# Fitting an antibody to a DUF1858 protein

The target is a DUF1858 domain-containing protein from Desulfitobacterium, possibly just one domain of it. Its binding site combined a short loop with neighboring helices, and the binder was an antibody Fv.

Target sequence: MVNINSLMKYGDVLKQYPQLKPLFRRLGIPVSGCGIYYLLDMTLDQLAQRYNLATETLLKVLQRGY

Starting heavy and light chains: VH: QVQLPESGPRLVKPSETLSLTCSVSGESINNEFSDWTWIRQHPGKGLEWIGNIHYDGSTAYSPSLKTRLTISIDTSKNQFYLRLNSATAADTAVYYCARRDDRDDDDGDAIVNMDVWGQGTTVTVSS VL: DIVMTQSPLSLPVTPGEPASISCRSSQSLVDYRGQNALDWYLQKPGQSPQLLIYLASNRFSGVPDRFSGSGSGTYFTLKISRVEAEDVGVYYCMQAVGKLFTFGQGTKVEIK

A model of the two together, with the target as the first chain:
């Protein structure tokens, strides 16, 4: 259903899969506001590093759709 | 009422660093909902965006200025700063600071850019 | 870089007549939320710029009804339905799709 990988950019993921916003929010990752603009060009791998998550853990959460 | 007065030297010598301060009053800059901006306007010319800073220190810089530009923030003084190294006459301009504001509702959806502006301060780069 | 191009660059007007300013972008201004990240500003003579329109079509607080914004994607228009003397100044569009912003060159509106 959701087909994502660690090289995709955060902004593209949010645009393509808006249903994932609640999952990012629960992980403490901004989904709106002025701060998000500094994150949109990060890959999911870079985003995971920024928020002290293992990339594999982030991808599992997003692909399962909690 | 939020106010954003700009301050700093009006005359800068070529090759020196242009340094300006924006002093924010009426709101704490230590907040996640707002962003802080530098914009300049050369004599007789249009507006040029310089860069933004978030309270956590994250920055976005104009590509044309990035190699000489540093924007920084001091939340304890409620101030943010512009430093532009290796100044030349081409840096002569009126410098403005401005606010971006997040309109918080159920969706958190509306960023309003540059809804508050400072009065502007003129900087001349000349021998 | 997203290039913003305004037309016309100079717009002499007669009070009471309509005015229209266009803004084109080199890339789509549809942002991560699907909204058009295009703002309009007015700089009156001797003043700091002020926000008129955000997200292509929303009037900012205190902006008169005679100002309206429209457009999507790469082409946007600011209209003044009946120009008043106080509307003179330079109008700028600005894109804010991502973290890098760009102003248009400005359109000078003046009474002829």
């Amino acid at each position: 259903m959701v087909n994502i990988n660690s090289l995709m950019k955060y902004g593209d993921v949010l645009k393509q899969y808006p249903q994932l916003k609640p999952l990012f929010r629960r992980l403490g990752i901004p989904v709106s506001g002025c701060g998000i603009y500094y994150l949109l060009d990060m890959t999911l791998d870079q985003l995971a590093q920024r928020y002290n998550l293992a990339t594999e853990t982030l991808l599992k959460v997003l692909q399962r759709g909690y | 009422q939020v106010q954003l007065p700009e301050s700093g030297p009006r005359l800068v010598k070529p090759s020196e660093t242009l340094s300006l301060t924006c002093s924010v009053s009426g709101e704490s800059i230590n907040n996640e909902f707002s962003d802080w901006t530098w914009i300049r306007q050369h004599p007789g010319k249009g507006l040029e965006w310089i860069g933004n800073i978030h309270y956590d220190g994250s920055t976005a810089y104009s590509p044309s200025l990035k190699t000489r530009l540093t924007i920084s923030i001091d939340t304890s003084k409620n101030q943010f700063y512009l430093r532009l190294n290796s100044a030349t006459a081409a840096d002569t301009a009126v410098y403005y600071c401005a606010r971006r504001d997040d309109r918080d509702d159920d969706d958190g959806d509306a960023i309003v850019n540059m809804d508050v502006w400072g009065q502007g301060t003129t900087v001349t780069v000349s021998s | 870089d997203i290039v913003m191009t305004q037309s016309p660059l100079s717009l002499p007007v007669t009070p009471g007549e309509p005015a229209s300013i266009s803004c084109r972008s080199s890339q789509s201004l549809v942002d991560y939320r699907g909204q058009n990240a295009l703002d309009w500003y007015l700089q009156k003579p001797g003043q700091s710029p002020q926000l008129l329109i955000y997200l292509a079509s929303n009037r900012f607080s205190g902006v008169p009804d005679r100002f309206s914004g429209s457009g999507s994607g790469t082409y946007f228009t600011l209209k003044i339905s009946r120009v008043e003397a106080e509307d003179v100044g330079v109008y700028y569009c600005m894109q804010a799709v991502g973290k890098l912003f760009t102003f248009g060159q400005g359109t000078k509106v003046e009474i002829k």

Numbering runs sequentially along each chain; antibody residues are labeled heavy or light. The target's loop, Val31 to Gly33, led into a helix bearing Cys34, Tyr37 and Tyr38. Initially, heavy Asp35 and His54 met target Cys34 and Tyr38, while light Tyr32 lay against target Leu14, Ile36, Tyr37 and Leu40.

All structures and outcomes here are predictions, with no measured affinities behind them.

## Around the target's paired tyrosines

Trial 1 combined heavy p.Asp35Ala and p.Asp102Gly with light p.Tyr32Phe, and predicted affinity fell sharply. The original residues had hydrogen-bonded to target Tyr38, touched Gly33 and covered the Leu14 patch, respectively. The variant could not be docked reliably, leaving the cause unresolved.

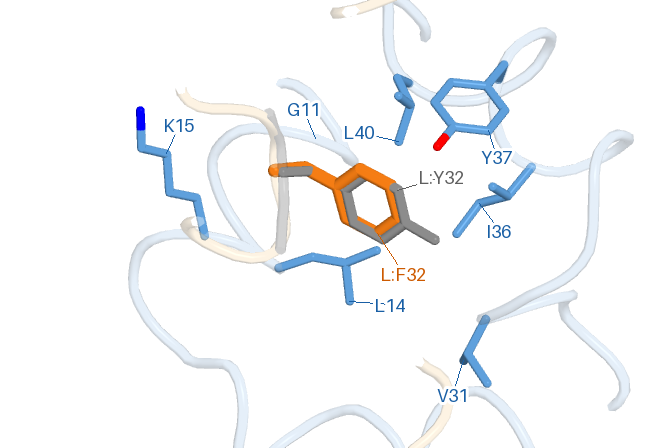
Light p.Tyr32Phe near target Leu14, Ile36 and Tyr37, with old side chain gray, new orange and target residues blue. These views use one predicted model apiece and draw its polar contacts as dashes; the discussion ignores those that don't recur across predictions.

Trial 2, heavy p.Ser34Gly, p.Ser58Leu, p.Thr59Lys and p.Ala60Leu, ranked far worse than the start. Heavy Ser58 and Ala60 had rested against target Tyr38. Two leucines may have crowded that ring, but no dependable structure emerged to show it.

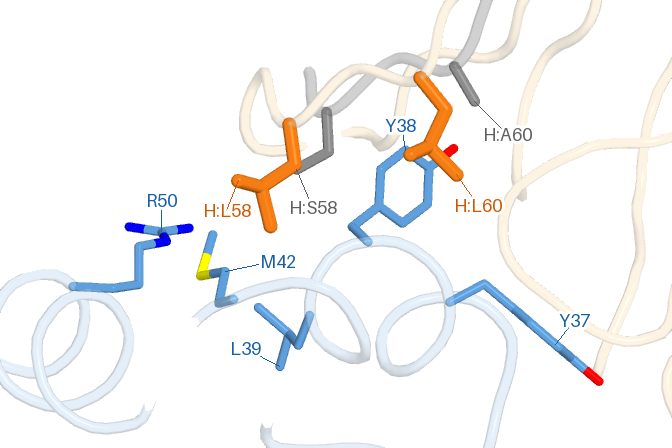
Heavy p.Ser58Leu and p.Ala60Leu beside target Tyr38 and Leu39.

With heavy p.Phe33Tyr, p.Ser58Arg, p.Thr59Met and p.Asp115Ala in trial 3, predicted affinity rose, and all four were carried forward. Heavy Arg58 kept the contact with target Tyr38, despite nearing the like-charged Arg50. Elsewhere, heavy Glu32 gained a backbone hydrogen bond with target Cys34, and heavy Asp102 reached Cys34 and hydrogen-bonded to Tyr37 as heavy Ile111 withdrew. That rearrangement may explain the gain.

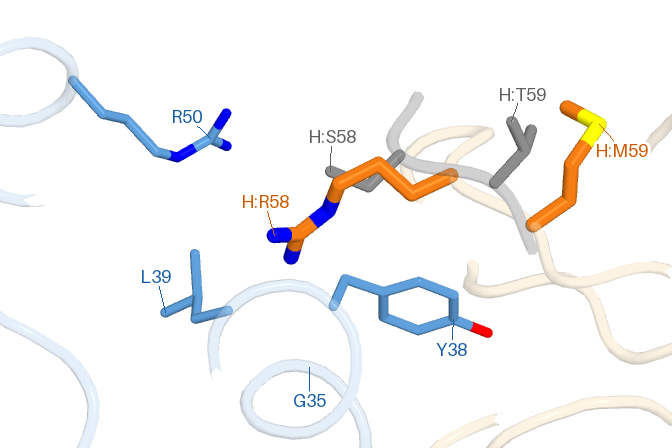
Heavy p.Ser58Arg and p.Thr59Met near target Tyr38 and Arg50.

## Along the helix from Cys34

Trial 4 introduced heavy p.Tyr33Met and p.Arg100Pro with light p.Arg33Leu, and ranked far below the current lead. All three original residues had only grazed the target, so contacts hardly explain why the complex became uncertain. Proline might have distorted the heavy chain's third binding loop.

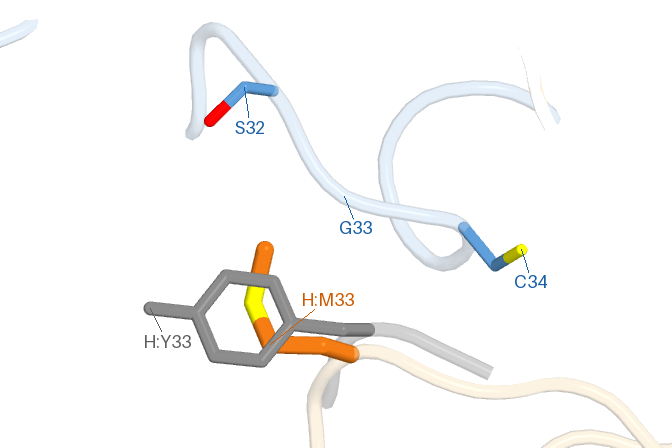
Heavy p.Tyr33Met, laid onto the earlier design's pose, beside target Gly33 and Cys34.

In trial 5, heavy p.Asp35Asn with light p.Asp31Pro and p.Lys99Tyr was computed to be strongly unfavorable. Heavy Asp35 had hydrogen-bonded to target Tyr38, light Asp31 had brushed Lys15, and light Lys99 had leaned on Tyr37. No trustworthy placement showed what their replacements did.

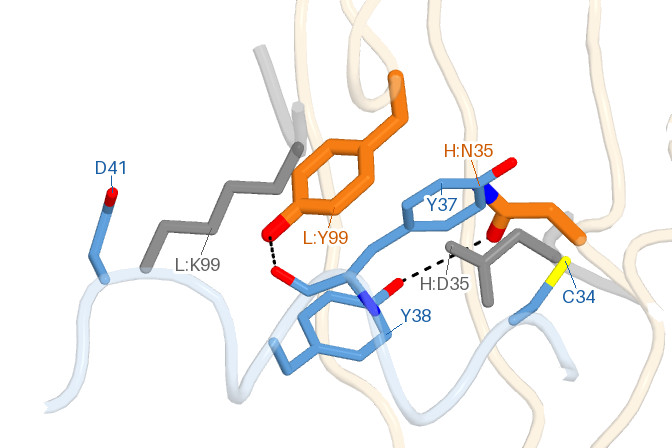
Heavy p.Asp35Asn and light p.Lys99Tyr around target Tyr37 and Tyr38.

Trial 6, heavy p.Asp35Met, p.Arg58Glu and p.Asp101Val, ranked better and became the current lead. Heavy Met35 gave up the hydrogen bond to target Tyr38 but spanned Cys34 and both tyrosines, as suits a flexible, nonpolar side chain. Heavy Asn52 now bonded to Tyr38 instead. Heavy Glu58 removed the like-charge pairing with target Arg50, while heavy Val101 stayed peripheral. Together, these changes apparently outweighed a lost salt bridge between heavy Asp104 and target Lys21.

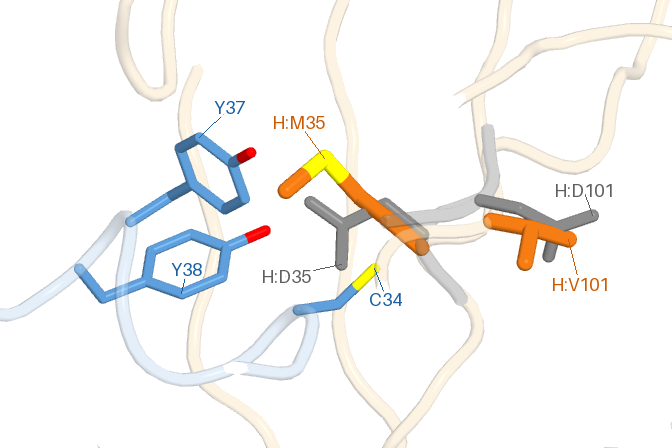
Heavy p.Asp35Met and p.Asp101Val near target Cys34, Tyr37 and Tyr38.

Predicted affinity fell in trial 7, with heavy p.Glu32Met and p.Glu58Ile plus light p.Lys99Trp. The tryptophan retained both target tyrosines and added a hydrogen bond to Tyr37's backbone. However, heavy position 32 lost its backbone bond with target Cys34, and heavy Met35 and Asn52 lost their hold on Tyr38. The larger ring may have displaced its neighbors.

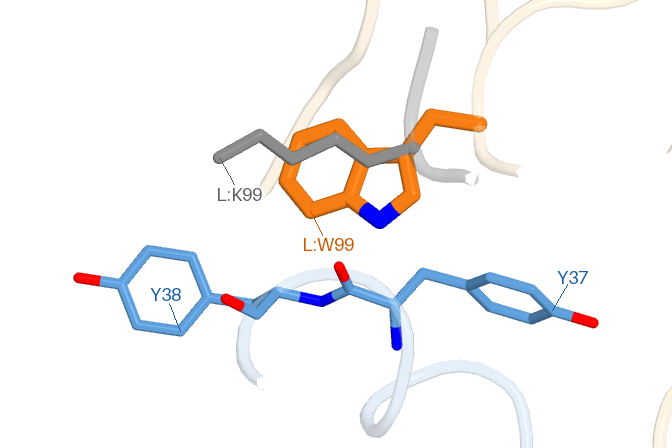
Light p.Lys99Trp beside target Tyr37 and Tyr38.

## The nonpolar patch and the helix face

Trial 8 brought heavy p.His54Arg and p.Asp102Ser together with light p.Tyr32Trp, and ranked much worse. Heavy Arg54 kept histidine's partners, heavy Ser102 still hydrogen-bonded to target Tyr37, and light Trp32 additionally reached target Leu14 and Val31's backbone. The bond between heavy Glu32 and target Cys34 disappeared, but the contacts otherwise explain little of so large a drop.

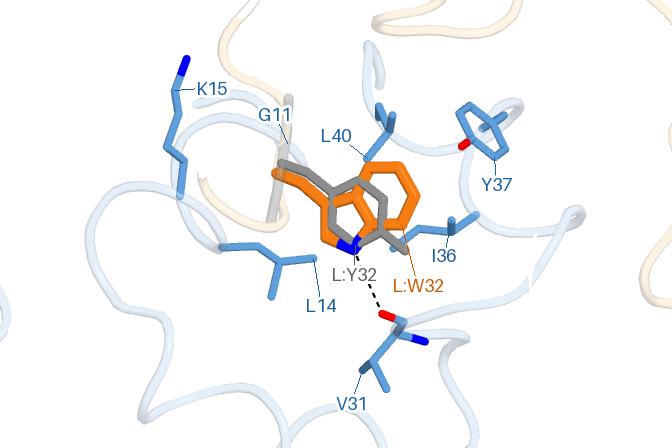
Light p.Tyr32Trp among target Leu14, Val31, Ile36 and Leu40.

Heavy p.Met35Arg, p.Val101Ile and p.Asp104Asn with light p.Gly98Ser were computed to be unfavorable in trial 9. Heavy Arg35 touched the same residues as methionine, but put a charge among them, perhaps at a cost. Light Ser98 gained a hydrogen bond to target Asp41, while heavy His54 lost target Gly35 and light Lys99 lost Tyr37.

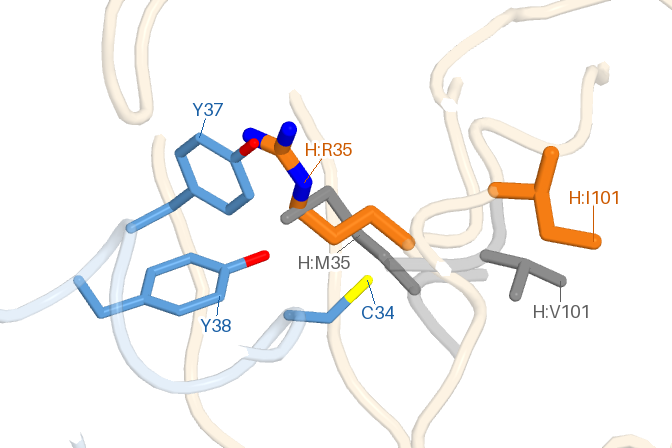
Heavy p.Met35Arg and p.Val101Ile near target Cys34, Tyr37 and Tyr38.

Trial 10 tried heavy p.Tyr33Arg, p.Glu58Asp and p.Arg100Val, and predicted affinity fell steeply. Heavy Asp58 formed a salt bridge with target Arg50. Yet the hydrogen bonds from heavy Glu32 to target Cys34 and from heavy Asp102 to Tyr37 both vanished, suggesting that a charge pair at the edge could not compensate for a loosened center.

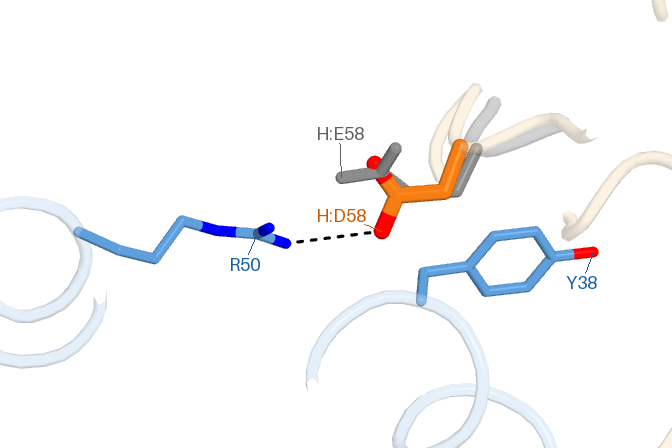
Heavy p.Glu58Asp with target Tyr38 and Arg50.

Trial 11, heavy p.Asn52Trp and p.Glu58Trp with light p.Tyr32Leu, ranked far worse. The edits put bulky rings at two positions that had met target Tyr38 and removed the ring lying against Ile36, Tyr37 and Leu40. Either could have spoiled the fit, but the modeled complex was too uncertain to tell.

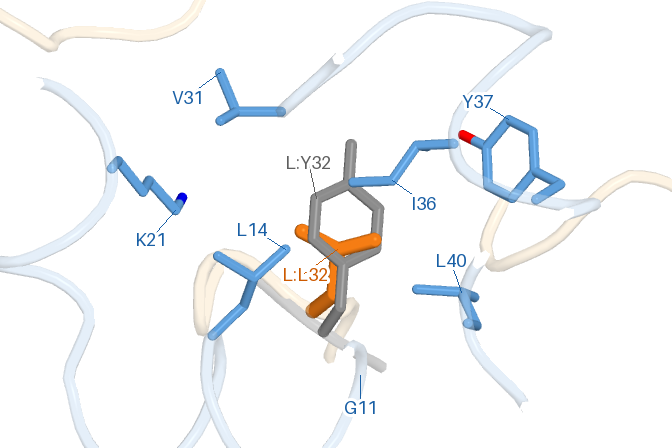
Light p.Tyr32Leu near target Ile36, Tyr37 and Leu40.

Trial 12 made the reversions heavy p.Met35Asp and p.Glu58Arg alongside light p.Tyr32Phe. Predicted affinity rose, making this the current lead. Lacking tyrosine's hydroxyl, light Phe32 perhaps settled more easily into the nonpolar patch: it added target Gly11 and Leu14, plus a backbone hydrogen bond with Lys15. Heavy Asp35 took back the bond to target Tyr38 from heavy Asn52. Heavy Arg100 engaged target Cys34 and Tyr37, and heavy Asp102 gained a backbone-to-backbone bond with Gly33. The same phenylalanine had appeared in trial 1, so its surroundings evidently mattered.

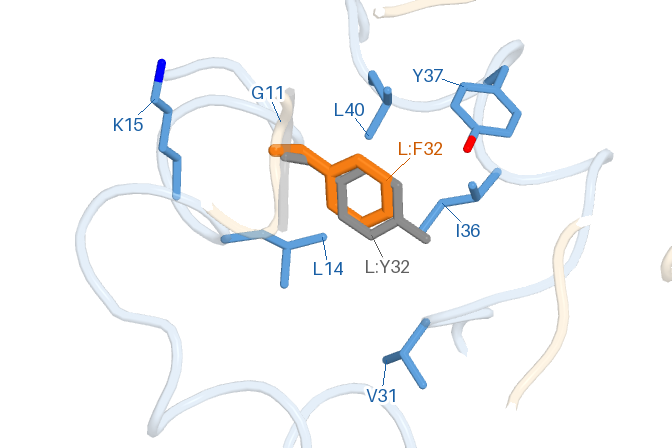
Light p.Tyr32Phe among target Gly11, Leu14, Lys15 and Ile36.

## From Arg50 to the Gly33 loop

In trial 13, heavy p.Arg58Tyr and p.Met59Trp with light p.Lys99Phe were computed to be highly unfavorable. Heavy Tyr58 replaced the like-charge pairing with a hydrogen bond to target Arg50, and light Phe99 kept both target tyrosines. Heavy Arg100 lost contact with target Tyr37, though that hardly accounts for the size of the decline.

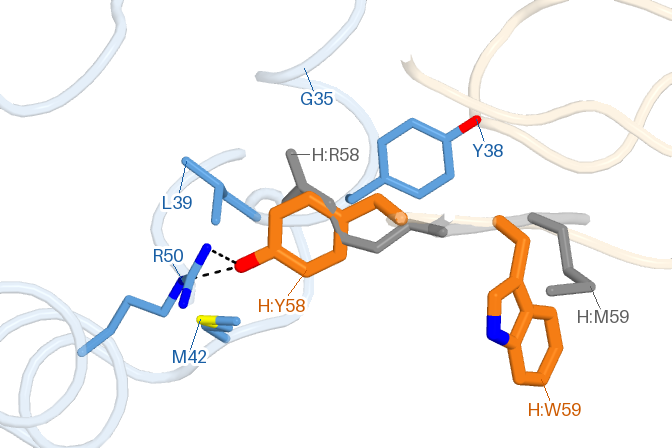
Heavy p.Arg58Tyr and p.Met59Trp near target Tyr38 and Arg50.

Trial 14 paired heavy p.Asp102Ser with light p.Phe32Tyr and p.Arg33His, and ranked much worse. Heavy Ser102 touched only target Gly33, with none of aspartate's hydrogen bonds. Heavy Ile111 returned while heavy Glu32 and Arg100 lost their grip, resembling the starting arrangement. Light Tyr32 lost target Gly11 and the Lys15 bond. Light His33 turned a like-charge pairing with target Lys21 into a hydrogen bond, apparently too little in return.

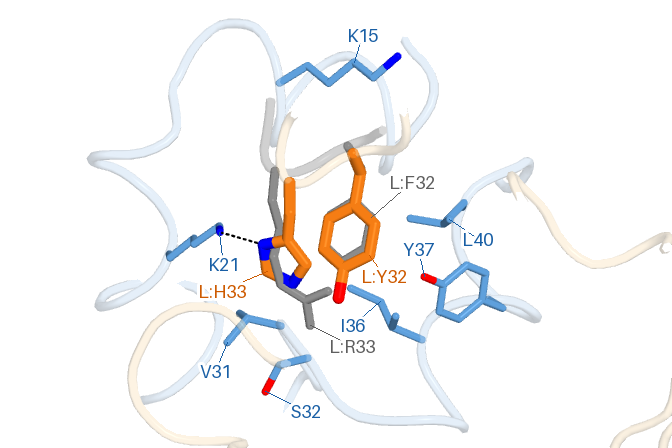
Light p.Phe32Tyr and p.Arg33His near target Lys15, Lys21 and Ile36.

With heavy p.Glu32Ile, p.Arg58Lys and p.Asp102Asn in trial 15, predicted affinity fell sharply. Heavy Ile32 preserved the backbone bond with target Cys34, and heavy Lys58 had arginine's partners. Heavy Asn102, similar in shape to aspartate but neutral, lost the hydrogen bond to target Tyr37 and one of those to Gly33, a plausible contributor.

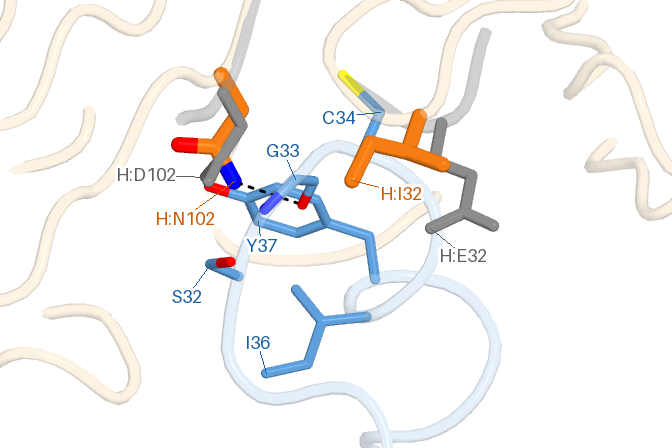
Heavy p.Asp102Asn and p.Glu32Ile around target Gly33, Cys34 and Tyr37.

## What this target wants

The best design came from trial 12 and ranked far above the start, with a confidently predicted interface. It carried heavy p.Phe33Tyr, p.Ser58Arg, p.Thr59Met, p.Asp101Val and p.Asp115Ala, plus light p.Tyr32Phe.

Its sequence: VH: QVQLPESGPRLVKPSETLSLTCSVSGESINNEYSDWTWIRQHPGKGLEWIGNIHYDGRMAYSPSLKTRLTISIDTSKNQFYLRLNSATAADTAVYYCARRVDRDDDDGDAIVNMAVWGQGTTVTVSS VL: DIVMTQSPLSLPVTPGEPASISCRSSQSLVDFRGQNALDWYLQKPGQSPQLLIYLASNRFSGVPDRFSGSGSGTYFTLKISRVEAEDVGVYYCMQAVGKLFTFGQGTKVEIK

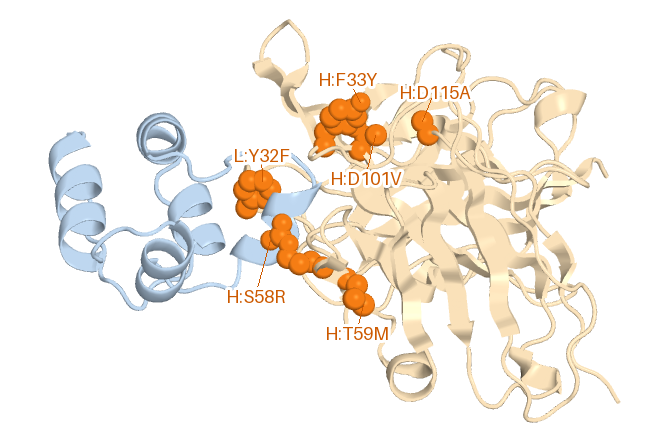
The final complex, with target pale blue, binder pale orange and side chains differing from the start as orange spheres.

Because edits always came in groups, individual preferences remain inferences. The predictions favored a close grip on target Gly33, Cys34, Tyr37 and Tyr38. Aspartate suited heavy 102, hydrogen-bonding to Gly33 and Tyr37; every variant replacing it ranked far worse. Heavy Arg100 supported it at Tyr37, and heavy Glu32 held Cys34 through its backbone. Around Tyr38, the predictions favored heavy His54, aspartate or methionine at heavy 35, and arginine or glutamate at heavy 58. For the nonpolar patch formed by target Leu14, Ile36 and Leu40, they favored phenylalanine at light 32.

They argued against aromatic replacements for light Lys99, extra bulk at heavy 52 or 60, and pursuing polar contacts with target Arg50 or Lys21 at the expense of the central hydrogen bonds.